The target is a DUF493 domain-containing protein from Helicobacter.

Target sequence: MHNDYPHTQLEINIKPQIDYPCTWGYRIIGFKKERILEAIESVFGGKAEISPTEHVSSHHKYVAINCSVQVQNDEERLQYFNGLVEQDGILMVL

Starting minibinder sequence: MSEKDFLYKYFVKRDEGFSKKGMAFLLLNEAEYQGMSLEEFLKKIAEKGYVRIGDYIFGRVENNKAYPLESKEEKEEVIKVLKRLVDEVLKELQ

All structures and outcomes here are computed predictions, not laboratory measurements.

## K21N, G22N and F25M

Q: In the binder's second helix, Lys21 rests on target Leu91, Gly22 grazes target Met92 and Leu94, and Phe25 lies against target Ile29, Tyr62, Leu91 and Met92. Which is predicted to bind more strongly, the K21N, G22N, F25M variant or its parent, the starting design?

A: The parent is, and it stays. The variant cannot be placed confidently on the target. Removing an aromatic ring from a hydrophobic patch is a plausible cause, but the substitutions are not separated here.

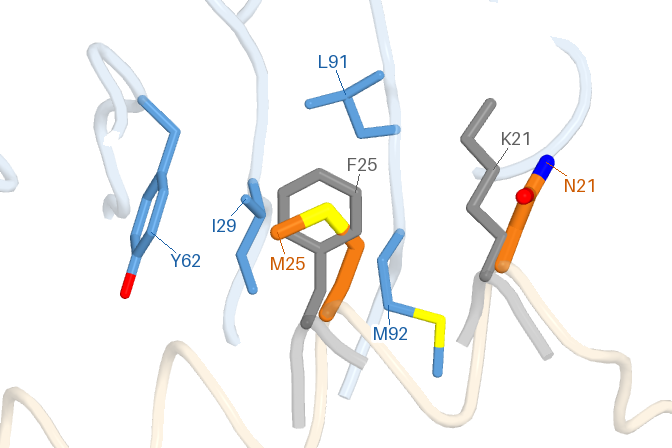
F25M and K21N near target Ile29, Tyr62, Leu91 and Met92, with old side chains gray, new ones orange and target residues blue. In every panel, a dashed line is a polar contact in that particular model; the discussion ignores those that don't recur across predictions.

## L90F

Q: Leu90, in the binder's fourth helix, touches target His60. A colleague expects L90F to weaken binding. Do the predictions agree?

A: No, predicted binding is stronger, and this variant becomes the parent. Phe90 reaches both His60 and Tyr62 of the target, probably because its broad ring covers more of this aromatic surface. Among other shifts, binder Glu32 gains a hydrogen bond to target Tyr62 and loses one to the backbone of target Ser58.

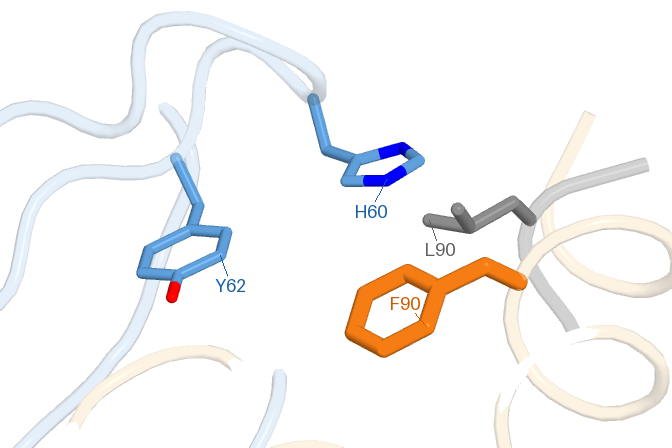
L90F beside target His60 and Tyr62.

## R52D

Q: Arg52, on the binder's second strand, leans on target Pro16. Would you expect R52D to loosen the binder's hold?

A: Yes, the modelled hold loosens, so Arg52 stays. Asp52 only brushes target Ile12, and binder Arg14 loses its contacts with target Lys15, Pro16 and Ile18. The long arginine at 52 may help seat this target loop in a way a short acid cannot.

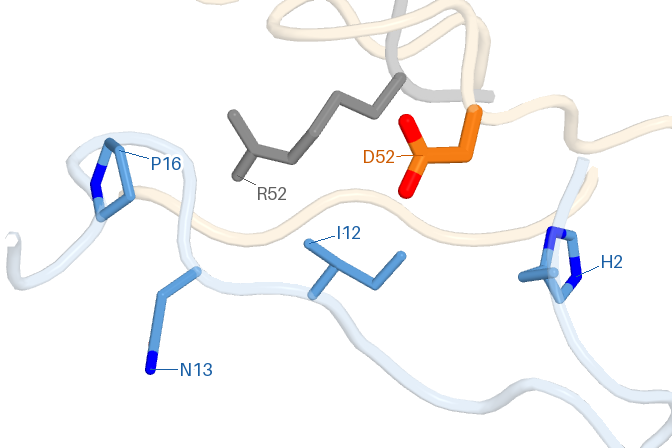
R52D with target His2, Ile12, Asn13 and Pro16.

## E30I

Q: Glu30, in the binder's second helix, forms a salt bridge with target Arg27. How does E30I rank against the parent?

A: The parent is predicted to bind far more strongly and is kept. No reliable binding arrangement emerges for the variant. Isoleucine cannot pair with arginine's charge, which suggests that the salt bridge helps anchor the helix.

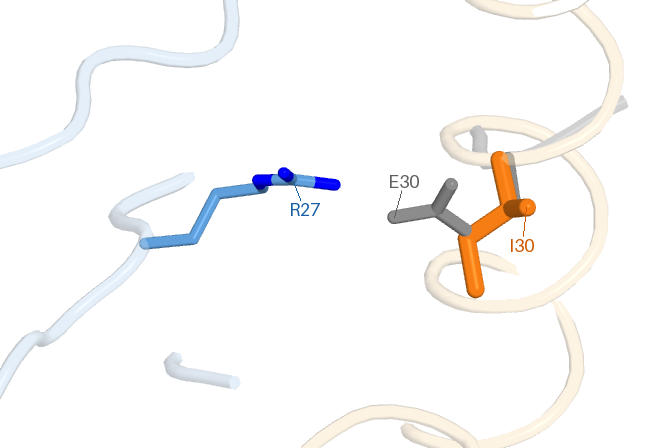
E30I overlaid on the parent's pose, beside target Arg27.

## N29L

Q: The neighbouring binder residue, Asn29, hydrogen-bonds to target Arg27 and Tyr62 and rests against that tyrosine. Is N29L predicted to bind more poorly, as a colleague suspects?

A: Yes, computed binding is weaker, and the parent stands. Leu29 finds hydrophobic contact with target Ile29 and Ala64, which apparently does not repay the lost hydrogen bonds. Binder Arg14 also loses its backbone hydrogen bond to target Pro16, though it now rests on that proline.

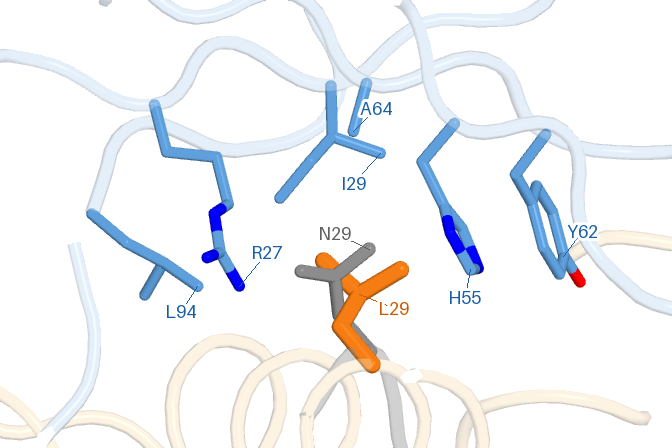
N29L among target Arg27, Ile29, Tyr62 and Ala64.

## N29S

Q: N29S shortens the same binder asparagine, which links target Arg27 and Tyr62. Should that loosen the hold?

A: No, the predicted hold tightens, and N29S is carried forward. Ser29 keeps the hydrogen bond to target Arg27 and still touches Tyr62, though without bonding to it. A small, neutral hydroxyl may fit more comfortably here, but the contacts alone do not explain the gain.

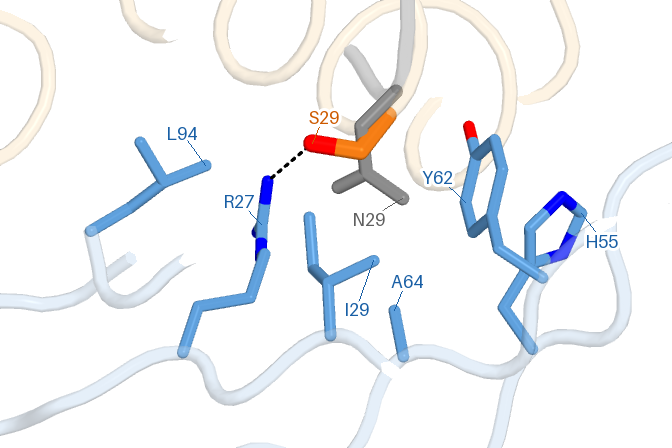
N29S among target Arg27, Ile29, His55 and Tyr62.

## G54M

Q: Gly54, in a binder loop, makes only glancing contact with target Met1 and Tyr5. Which should bind more strongly, G54M or the parent?

A: Neither; they look about equal in the prediction, so Gly54 remains. Met54 settles against target Tyr26 and Arg27. The added contact may be offset by the cost of ordering a flexible side chain or of losing glycine's backbone freedom.

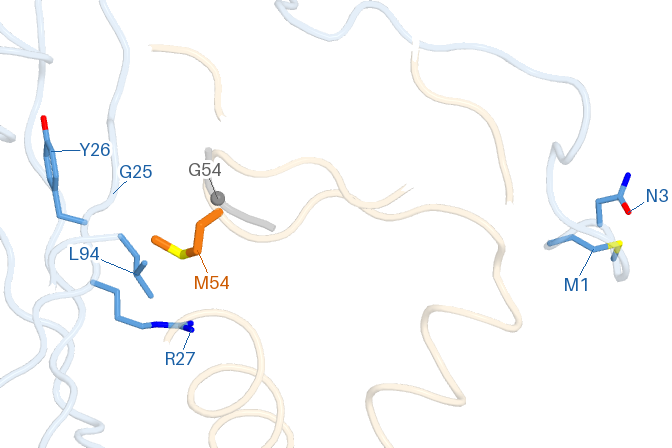
G54M near target Met1, Tyr26 and Arg27.

## E16S, Y50M and N64V

Q: In the binder's loops, Glu16 has no lasting target contact, Tyr50 touches target Ile12, and Asn64 both touches target Ile14 and shares a backbone hydrogen bond with it. A colleague thinks that combining E16S, Y50M and N64V weakens predicted binding. Does it?

A: No, the variant is predicted to bind more strongly and becomes the parent. Ser16 still has no steady partner, Met50 lies across target Glu11 and Ile12, and Val64 keeps the backbone bond. Binder Ile57 now reaches target Pro16, and binder Lys65 hydrogen-bonds to target Asn13. A closer fit along this target loop may explain the gain, though no single substitution can be credited.

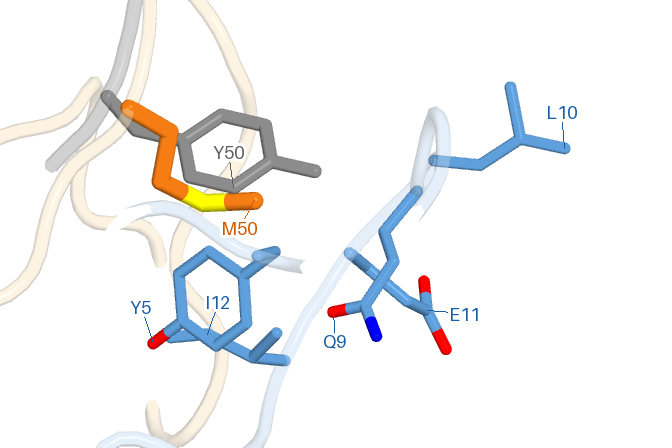
Y50M beside target Leu10, Glu11 and Ile12.

## S29K

Q: Binder Ser29 hydrogen-bonds to target Arg27 and sits against target Tyr62. Would you expect S29K to slacken the grip?

A: Yes, the predicted grip is far weaker, and Ser29 stays. The variant has no dependable placement on the target. Lysine is probably too long for this site, and it would bring a positive charge close to target Arg27.

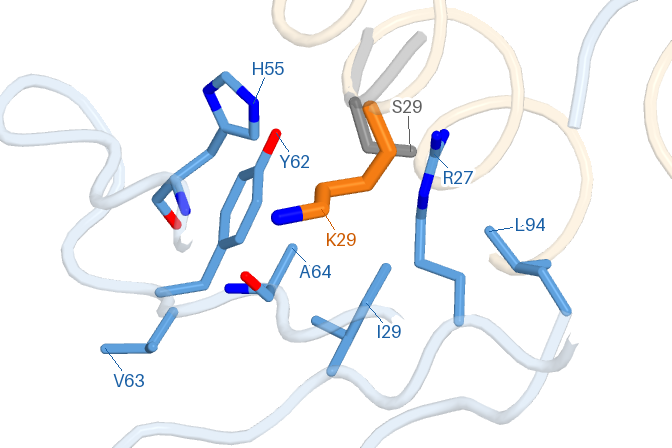
S29K overlaid on the parent's pose, with target Arg27, Ile29, His55 and Tyr62.

## F25D

Q: Binder Phe25 covers target Ile29, Tyr62, Leu91 and Met92. Where does F25D rank relative to the parent?

A: Far below it in predicted binding, so Phe25 is retained. The binder adopts a different pose, in which Asp25 forms a salt bridge with target Lys61 and a hydrogen bond with target Tyr62. Burying a carboxylate on the original hydrophobic patch would be costly, which probably drives the move.

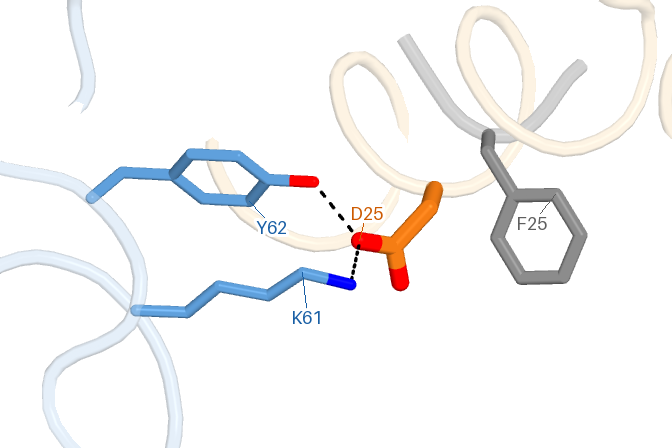
F25D with target Lys61 and Tyr62, the parent overlaid on the variant's pose.

## E30F

Q: E30F puts an aromatic ring in place of binder Glu30, the salt-bridge partner of target Arg27. A colleague expects poorer binding. Is that borne out?

A: Yes, modelled binding is much poorer, and the variant is dropped. The binder sits differently, with Phe30 against target Met92. As with isoleucine, a hydrophobic side chain seems unable to stand in for the charge pair.

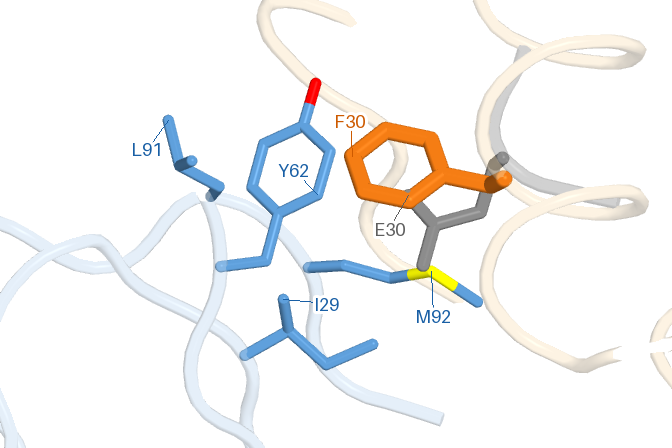
E30F with target Ile29, Tyr62, Leu91 and Met92, the parent overlaid on the variant's pose.

## S29D

Q: S29D places an acid where binder Ser29 meets target Arg27 and Tyr62. Is the hold likely to loosen?

A: Yes, it is predicted to loosen greatly, and the parent is kept. Yet Asp29 makes a salt bridge with target Arg27 and hydrogen bonds with target His55 and Tyr62. Meanwhile, binder Leu28 and Glu32 lose their contacts with that tyrosine. Shedding water from a carboxylate, close to binder Glu30 and Glu32, may cost more than the new bonds return.

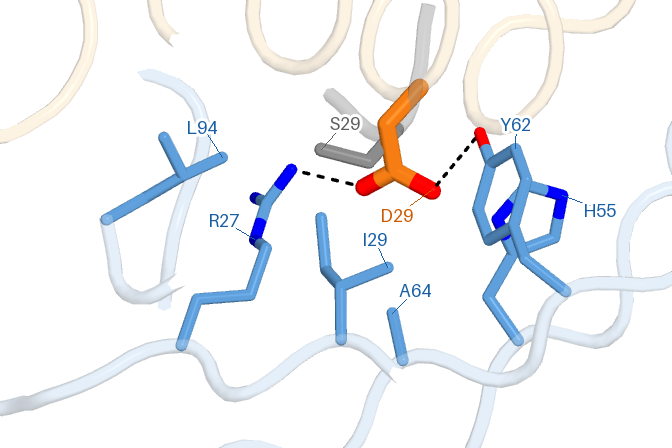
S29D among target Arg27, His55 and Tyr62.

## L26F

Q: Leu26, in the binder's second helix, rests on target Leu94. Which has the stronger predicted binding, L26F or the parent?

A: The parent does, so Leu26 stays. Phe26 still touches target Leu94, but binder Ile57 and Lys65 lose their respective contacts with target Pro16 and Asn13. The larger ring may nudge the binder out of its best alignment.

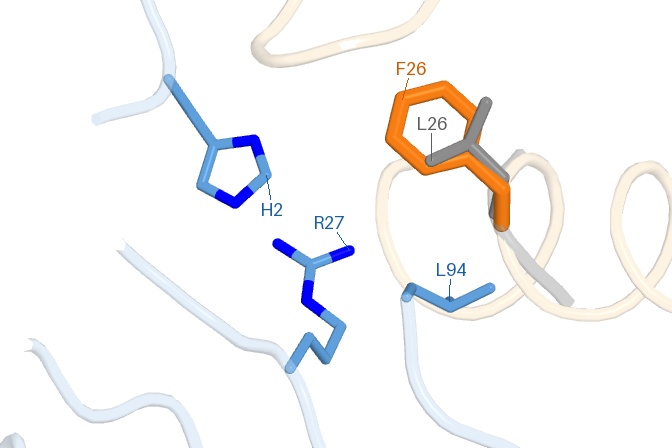
L26F near target His2, Arg27 and Leu94.

## E30S

Q: E30S swaps the binder glutamate that pairs with target Arg27 for a small polar residue. Is a colleague justified in expecting weaker binding?

A: Yes, predicted binding is far weaker, and Glu30 is kept. Ser30 hydrogen-bonds to target Arg27, but the salt bridge is gone. Together with the isoleucine and phenylalanine variants, this suggests that the position needs glutamate's charge, and perhaps its reach.

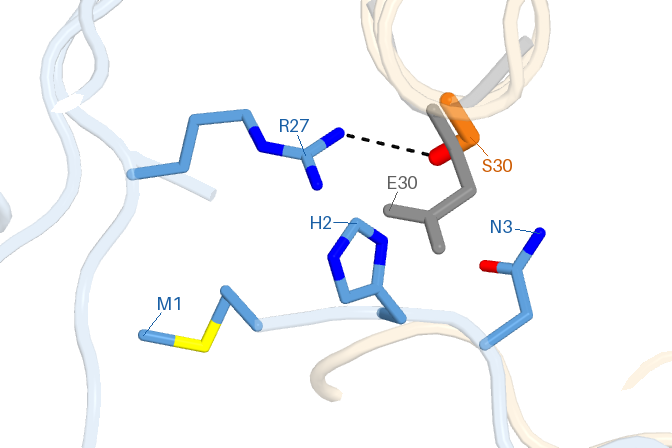
E30S near target Met1, His2, Asn3 and Arg27.

## D15R

Q: Asp15, in a binder loop, forms a salt bridge with target Arg77 and touches target Leu78. Would you expect D15R to weaken the hold?

A: Yes, the computed hold weakens, and Asp15 remains. Arg15 lies against target Pro16 and Ile18 and hydrogen-bonds to the Pro16 backbone, taking over contacts from binder Arg14. The likely costs are the lost salt bridge and competition between the adjacent arginines.

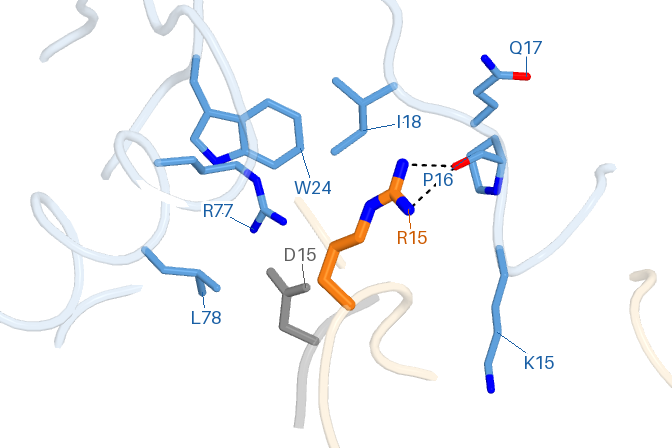
D15R with target Pro16, Ile18, Arg77 and Leu78.

## V61I

Q: Val61, on the binder's fourth strand, only just reaches target Ile14. How do V61I and the parent compare?

A: Their predicted binding is comparable, and the parent is retained. Ile61 makes fuller contact with target Ile14, but an extra carbon seems to add little where binder Val12 and Ile57 already meet that residue.

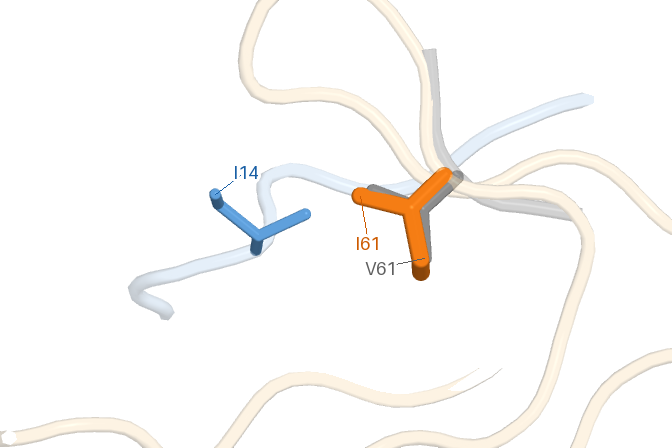
V61I beside target Ile14.

## Y33K

Q: Tyr33, in the binder's second helix, lies against target His55. A colleague predicts that Y33K binds more poorly. Do you agree?

A: The prediction does, by a wide margin, so Tyr33 stays. The variant finds no convincing position on the target. Lysine lacks a flat ring to lay against histidine, and its charge may be unwelcome near target Arg27.

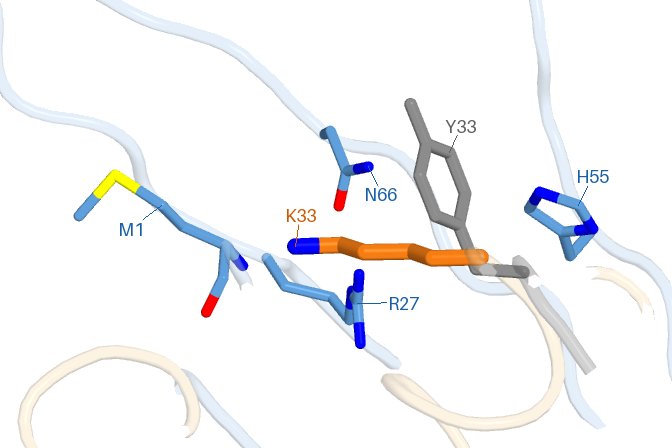
Y33K overlaid on the parent's pose, with target Arg27, His55 and Asn66.

## R14M, F25I and V64A

Q: Binder Arg14 touches target Lys15 and Ile18 and bonds to the target Pro16 backbone, though it sits near the like charge of target Arg77. Binder Phe25 covers the hydrophobic patch, and binder Val64 pairs backbones with target Ile14. Would you expect R14M, F25I and V64A together to loosen the hold?

A: Yes, the modelled hold is much looser, and none is adopted. The variant's placement is too uncertain to read contacts from. Losing the Phe25 ring is a reasonable suspect, given the earlier variants there, but the other substitutions may contribute.

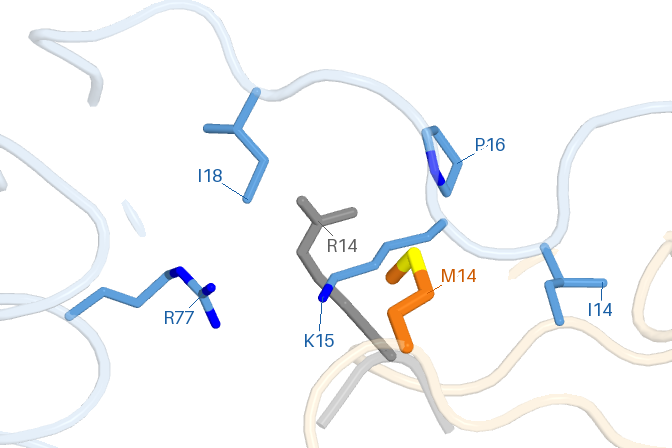
R14M overlaid on the parent's pose, with target Lys15, Pro16, Ile18 and Arg77.

## L28V, E30F and V61S

Q: Binder Leu28 rests on target His60 and Tyr62, binder Glu30 pairs with target Arg27, and binder Val61 skims target Ile14. How does the L28V, E30F, V61S variant rank against the parent?

A: The parent is predicted to bind far more strongly and is kept. No trustworthy arrangement emerges for the variant. E30F alone causes a large predicted loss and could account for this one, leaving the effects of L28V and V61S unknown.

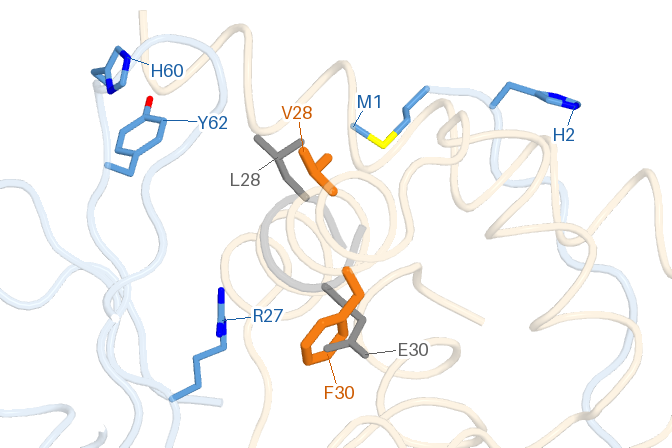
E30F and L28V with target Arg27, His60 and Tyr62.

## The resulting design

The best design carries E16S, N29S, Y50M, N64V and L90F. Its interface is modelled with confidence, and it is predicted to bind far better than the starting design.

Final sequence: MSEKDFLYKYFVKRDSGFSKKGMAFLLLSEAEYQGMSLEEFLKKIAEKGMVRIGDYIFGRVENVKAYPLESKEEKEEVIKVLKRLVDEVFKELQ

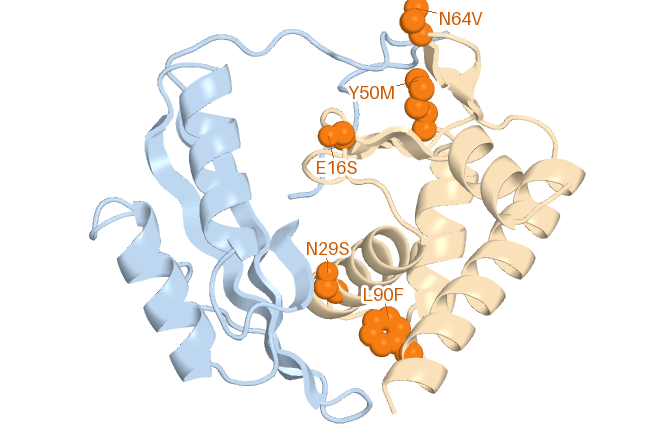
The final complex, with the target pale blue, the binder pale orange and side chains that differ from the start as orange spheres.

## What this target wants

The predictions favor a binder whose second helix matches a surface that is partly hydrophobic and partly charged. Binder Phe25 covers target Ile29, Tyr62, Leu91 and Met92, binder Glu30 pairs with target Arg27, and binder Tyr33 lays a ring against target His55. Binder position 29 does best with small, neutral, polar serine. Leucine is favored over phenylalanine at 26, whereas phenylalanine is favored at 90, where it meets target His60 and Tyr62.

The favored design also holds the target loop from Glu11 to Ile18, using backbone hydrogen bonds from binder positions 64 and 66, hydrophobic contact from Val12, Met50 and Ile57, and polar contacts from Arg14 and Lys65. Nearby, binder Asp15 pairs with target Arg77.

On the binder, the predictions argue against charge reversals at 15 and 52, an acid at 25, leucine or either charge at 29, loss of the acid at 30, and lysine at 33. Extra contact alone is a poor guide: larger side chains at 54 and 61 bring no clear predicted gain, and Asp29 fares far worse despite its new bonds.